A phenylalanine on a helix, flanked by small residues and lying beside a run of strands, is the landmark of this site. It belongs to the target, an ABM domain-containing protein from Actinomycetes.

Target sequence: MSYIRITRFSVDPSKADLAIERRATLIKTVRAGHPGLIDARLVRVDERSYLDIWRWESQAALDAASATVPGSPEAGAAFSVVENPTLEAQGELVDES

The starting design is a two-helix minibinder of 63 residues: MSVEEKIKEALENMKASIKAWFQMYGPAMESASEEQFKKIIASFENMLKAYEKRLEELLKELQ

Every structure and every effect on binding described here is computed, not measured.

The binder's first helix covers that phenylalanine, target Phe79, with Ala16, Ala20 and Met24. Its second helix lays Met47, Ala50 and Tyr51 over target Gly71. Each candidate makes replacements in the parent, meaning the best binder so far, and is compared with it.

## Candidate 1: Asn13Gly, Met24Glu

Together, Asn13Gly and Met24Glu are expected to hurt. In the parent, Asn13 rests on target Gly76, and Met24 on target Phe79, Pro85 and Thr86. The candidate has no reliable placement. A charge against this largely nonpolar patch may be costly, but the two effects cannot be separated.

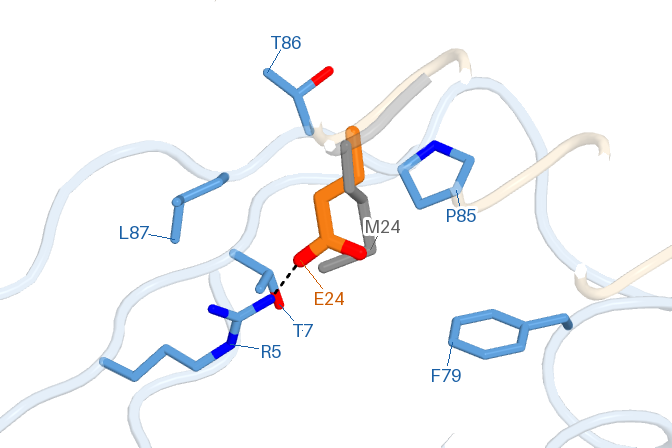
Met24Glu, with the old side chain gray, the new one orange, and target residues including Phe79, Pro85 and Thr86 blue. Here and below, any dashes link polar atoms that lie close in one sampled model; only those that persist from model to model count as bonds in the text.

## Candidate 2: Ala16Leu, Ser17Ala, Tyr51Ala

Computed binding goes down with Ala16Leu, Ser17Ala and Tyr51Ala. The parent's Ala16 fits against target Phe79 and Ser80, while its Ser17 only grazes the surface. The new pose is uncertain: leucine may crowd a close fit, or losing the tyrosine ring may uncover target Gly71.

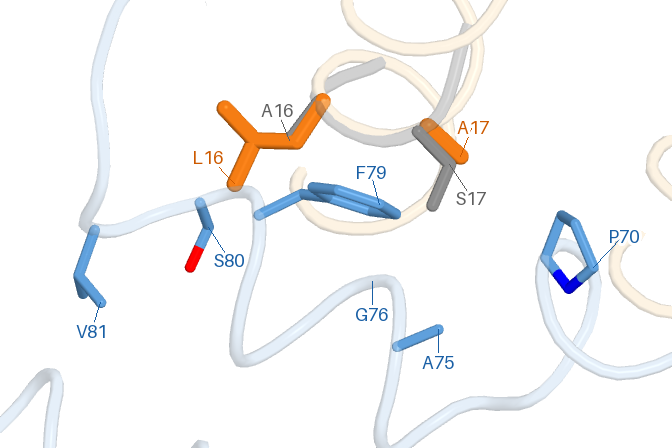
Ala16Leu and Ser17Ala, laid onto the parent's pose, near target Gly76, Phe79 and Ser80.

## Candidate 3: Ile18Val

Ile18Val leaves computed binding about level. Neither side chain keeps a contact with the target, which probably explains why one carbon fewer matters little. The parent stays.

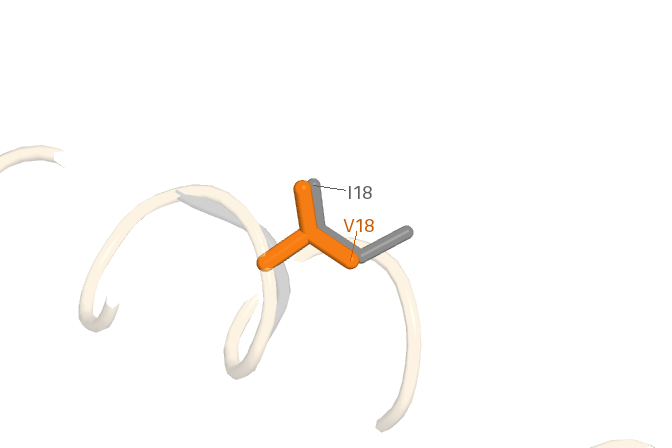
Ile18Val, with no target residue near enough to draw.

## Candidate 4: Asn13Thr

Asn13Thr is expected to make little difference and is not kept. The binder's asparagine touches target Gly76, but the threonine version cannot be placed with confidence, so whether that contact survives is unknown.

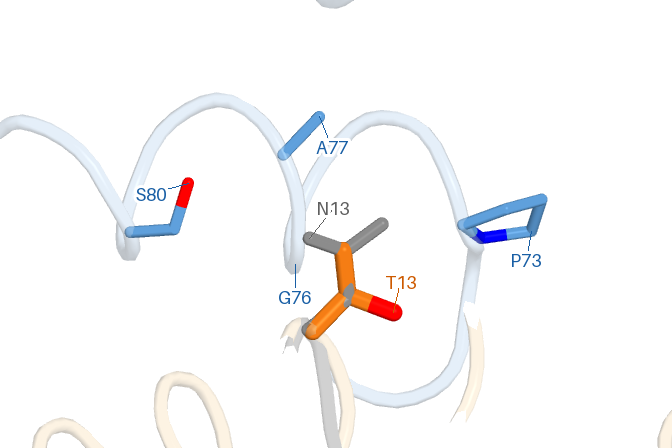
Asn13Thr beside target Pro73, Gly76, Ala77 and Ser80.

## Candidate 5: Asn13Lys, Ala16Thr, Tyr51Val

The combination of Asn13Lys, Ala16Thr and Tyr51Val is expected to hurt. All three alter contacting residues, at target Gly76, Phe79 and Gly71 respectively, and no dependable pose emerges. Threonine and valine branch close to the backbone, which may suit these helical positions poorly.

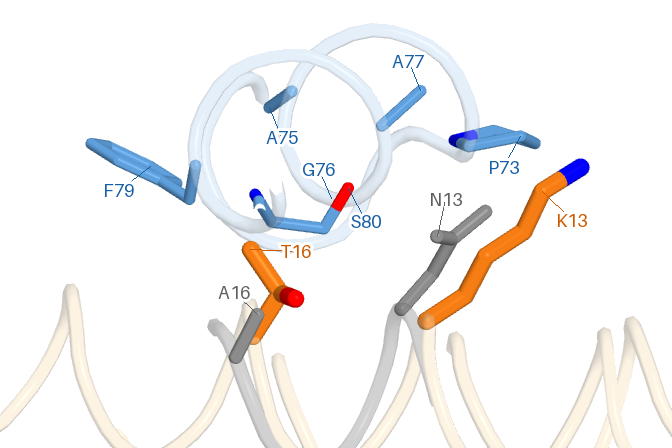
Ala16Thr and Asn13Lys, laid onto the parent's pose, near target Gly76, Phe79 and Ser80.

## Candidate 6: Tyr25Asn

With Tyr25Asn, computed binding goes up, and this candidate becomes the parent. The tyrosine hydrogen-bonds to target Arg5, whereas the shorter asparagine makes no lasting target contact. The contacts do not explain the gain.

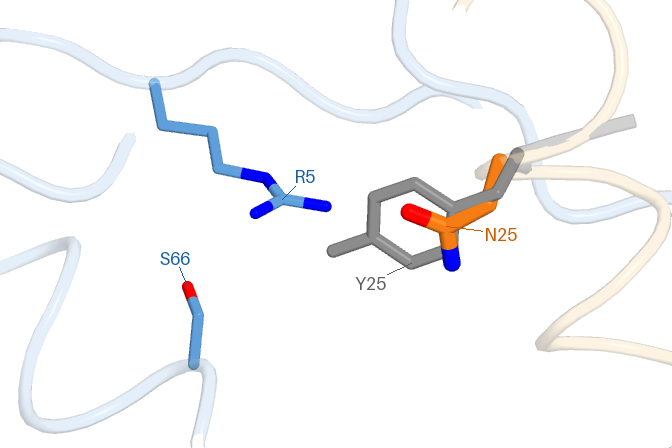
Tyr25Asn with target Arg5 and Ser66.

## Candidate 7: Met24Trp

Met24Trp is expected to hurt badly. The flexible methionine nestles among target Thr7, Phe79, Pro85 and Thr86, while tryptophan leaves the binder without a convincing pose. Its rigid double ring is plausibly too bulky here.

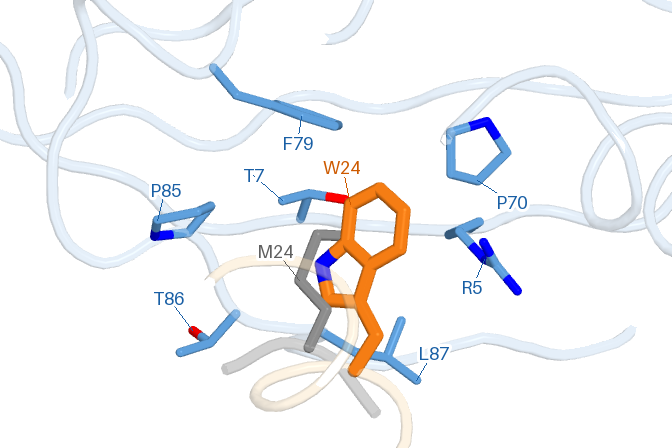
Met24Trp among target Thr7, Phe79, Pro85 and Thr86.

## Candidate 8: Ala16Asn, Met47Ile, Arg54Ile

Ala16Asn, Met47Ile and Arg54Ile bring computed binding down. Binder Asn16 adds a hydrogen bond to target Ser80, binder Ile47 still covers target Pro70 and Gly71, and binder Ile54 reaches target Pro73. However, binder Ser43 loses its hydrogen bond to the backbone of target Ser66. Local gains may come at the expense of fit elsewhere.

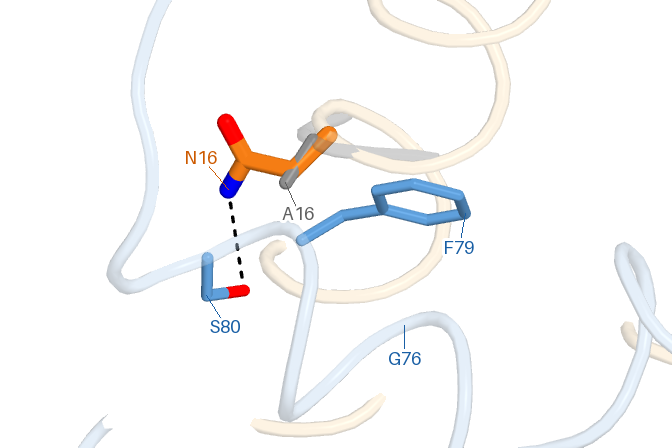
Ala16Asn beside target Gly76, Phe79 and Ser80.

## Candidate 9: Met24Tyr, Tyr51Arg, Arg54Ala

After Met24Tyr, Tyr51Arg and Arg54Ala, computed binding drops steeply, and the pose is unresolved. Of the three original residues, only Met24 presses firmly on the target in this parent. Its aromatic replacement is the likeliest cause, by analogy with tryptophan, though it is not isolated.

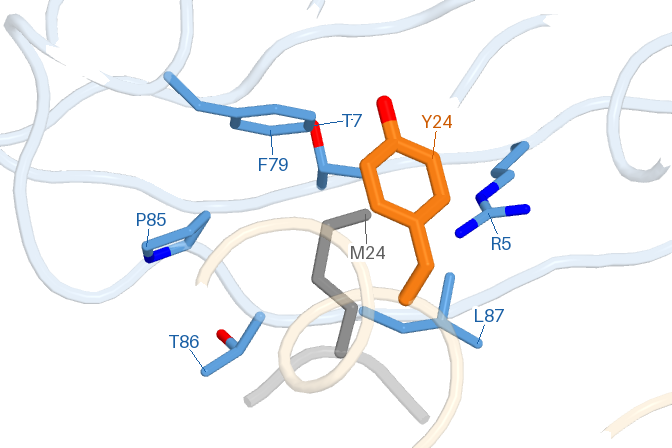
Met24Tyr, laid onto the parent's pose, near target Thr7, Phe79 and Pro85.

## Candidate 10: Met24Ile, Gln36Arg

Met24Ile and Gln36Arg are expected to help, and both carry forward. Isoleucine keeps a compact nonpolar group against target Phe79, Pro85 and Thr86. Arginine forms a salt bridge with target Asp63, where glutamine had no stable contact. Either or both could supply the gain.

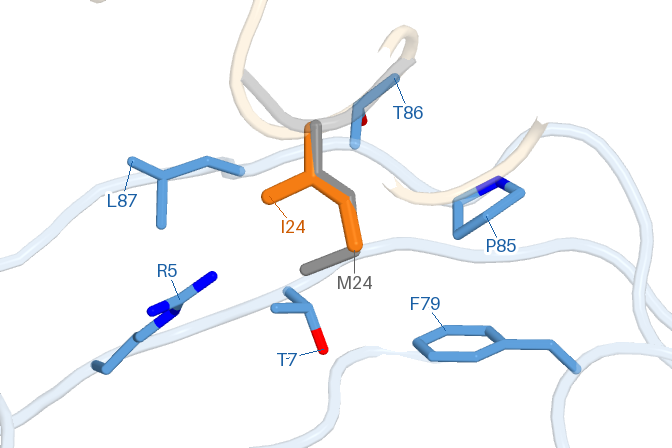
Met24Ile against target Phe79, Pro85 and Thr86.

## Candidate 11: Asn13Tyr, Trp21Ile, Tyr51Thr

Asn13Tyr, Trp21Ile and Tyr51Thr send computed binding far down, with no trustworthy pose. Tyrosine may be too large against target Gly76. The parent's Trp21 and Tyr51 only brush the target around Pro70, but their rings might support the binder's own fold.

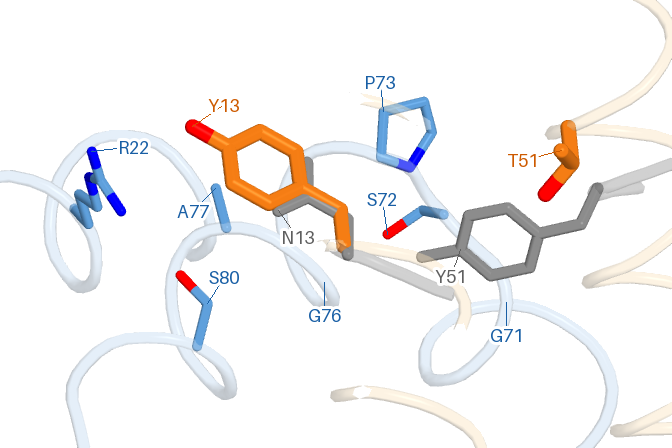
Asn13Tyr and Tyr51Thr near target Gly71, Pro73 and Gly76.

## Candidate 12: Asn46Arg

Asn46Arg is expected to hurt. Asparagine hydrogen-bonds to the backbone of target Ala67, whereas arginine merely leans on that residue. Binder Arg36 and Lys39 also lose their salt bridges to target Asp63, and binder Ser43 its bond to target Ser66. The longer side chain seems to unsettle this whole polar stretch.

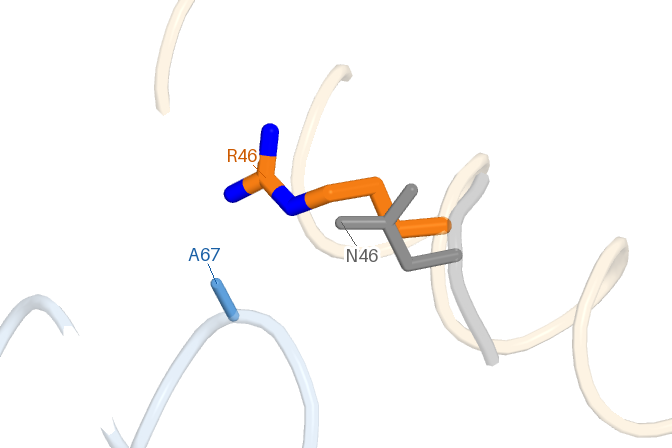
Asn46Arg beside target Ala67.

## Candidate 13: Ala28Leu

Ala28Leu raises computed binding greatly and gives the next parent. Alanine makes no persistent contact, but leucine reaches Leu87 and Gln90 in the target's strands. Covering this extra surface apparently far outweighs the lost contact between binder Ile24 and target Pro85.

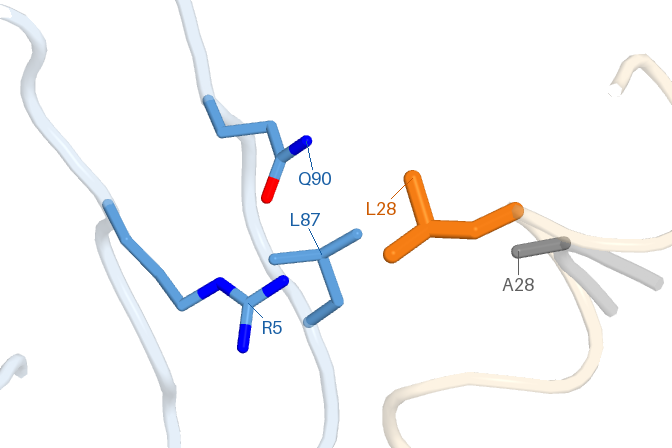
Ala28Leu with target Arg5, Leu87 and Gln90.

## Candidate 14: Asn13Gly, Asn25Asp, Tyr51Phe

As a set, Asn13Gly, Asn25Asp and Tyr51Phe are expected to help, and all are kept. Aspartate forms a salt bridge with target Arg5, phenylalanine stays on target Gly71, and glycine only skims target Gly76.

Elsewhere, binder Ser17 gains a hydrogen bond to the backbone of target Gly76. Binder Gln23 trades its packing on target Asn84 and Pro85 for hydrogen bonds to the target backbone at Pro85 and Leu87. The charge pair or a closer seating of the helix could account for the gain.

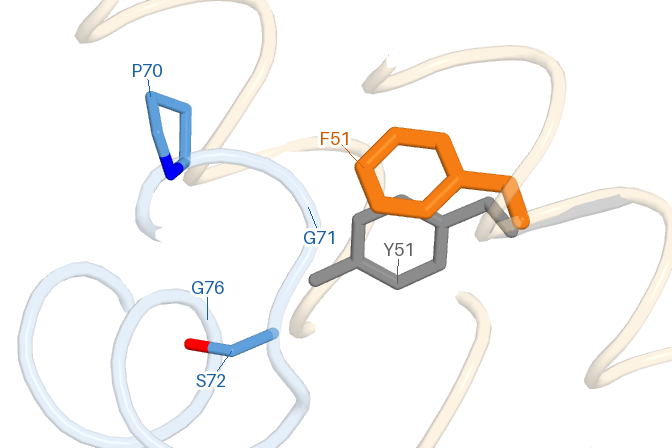
Tyr51Phe near target Pro70, Gly71, Ser72 and Gly76.

## Candidate 15: Ile24Trp

With Ile24Trp, computed binding goes down sharply. Tryptophan touches the same target residues as isoleucine and hydrogen-bonds to the backbone of target Pro85, while binder Gln23 loses its own bond there. These contacts hardly explain so large a loss, but a second setback for tryptophan suggests a size limit.

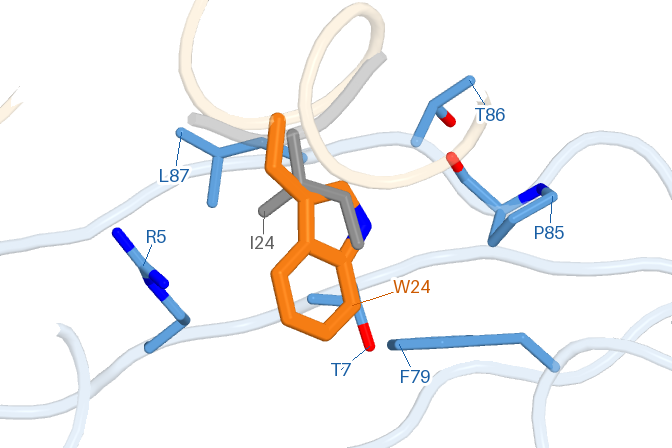
Ile24Trp among target Thr7, Phe79, Pro85, Thr86 and Leu87.

## Candidate 16: Ser17Thr, Ile24Leu, Phe51Tyr

Ser17Thr, Ile24Leu and Phe51Tyr are expected to hurt. Leucine and tyrosine keep their predecessors' partners, but threonine rests on target Phe79 instead of bonding to target Gly76. Binder Gln23 loses its backbone bond with target Leu87, and binder Leu28 leaves target Gln90. Even conservative replacements may jointly shift a helix.

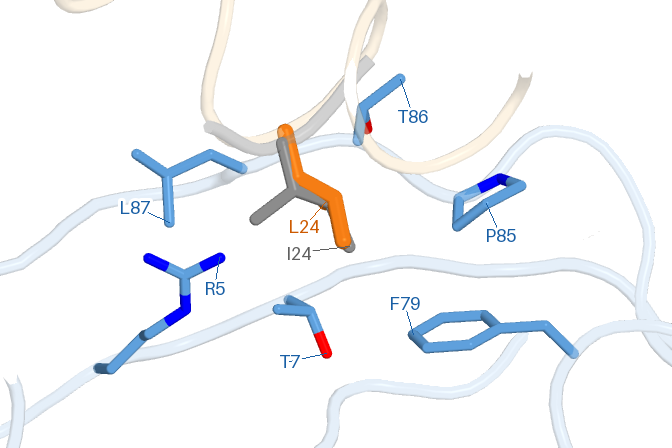
Ile24Leu among target Thr7, Phe79, Pro85, Thr86 and Leu87.

## What the predictions favor

Candidate 14 is the best design, with computed binding far above the start and a confidently predicted interface. Relative to the start, it carries Asn13Gly, Met24Ile, Tyr25Asp, Ala28Leu, Gln36Arg and Tyr51Phe.

Final sequence: MSVEEKIKEALEGMKASIKAWFQIDGPLMESASEERFKKIIASFENMLKAFEKRLEELLKELQ

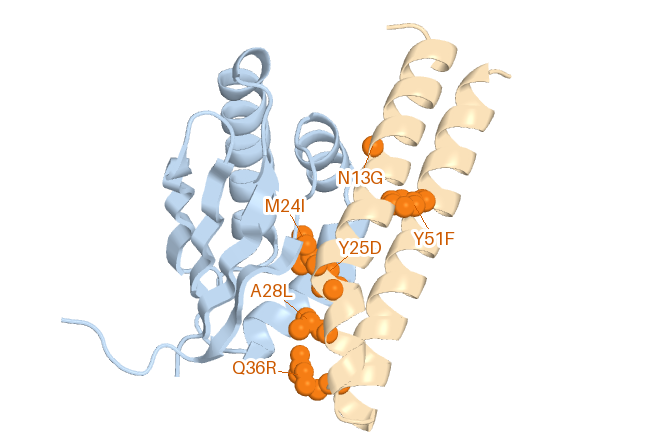
The final complex, with the target pale blue, the binder pale orange, and side chains that differ from the start as orange spheres.

On the binder's first helix, the predictions favor leucine at 28, the clearest single gain, reaching target Leu87 and Gln90. They favor a moderately sized nonpolar residue such as isoleucine at 24, with alanines at 16 and 20 over target Phe79. Binder Ser17 and Gln23 supply hydrogen bonds to the target backbone.

On the second helix, the favored design uses short polar Ser43 and Asn46 to bond to the target backbone, and nonpolar Met47, Ala50 and Phe51 to cover target Gly71. Complementary charges complete the interface: binder Asp25 meets target Arg5, and binder Arg36 and Lys39 meet target Asp63, although no candidate isolates these pairs.

The predictions argue most clearly against tryptophan at binder position 24 and arginine at 46. Combined replacements also cast doubt on tyrosine or glutamate at 24, larger residues at 13 and 16, and removing the aromatic ring at 51.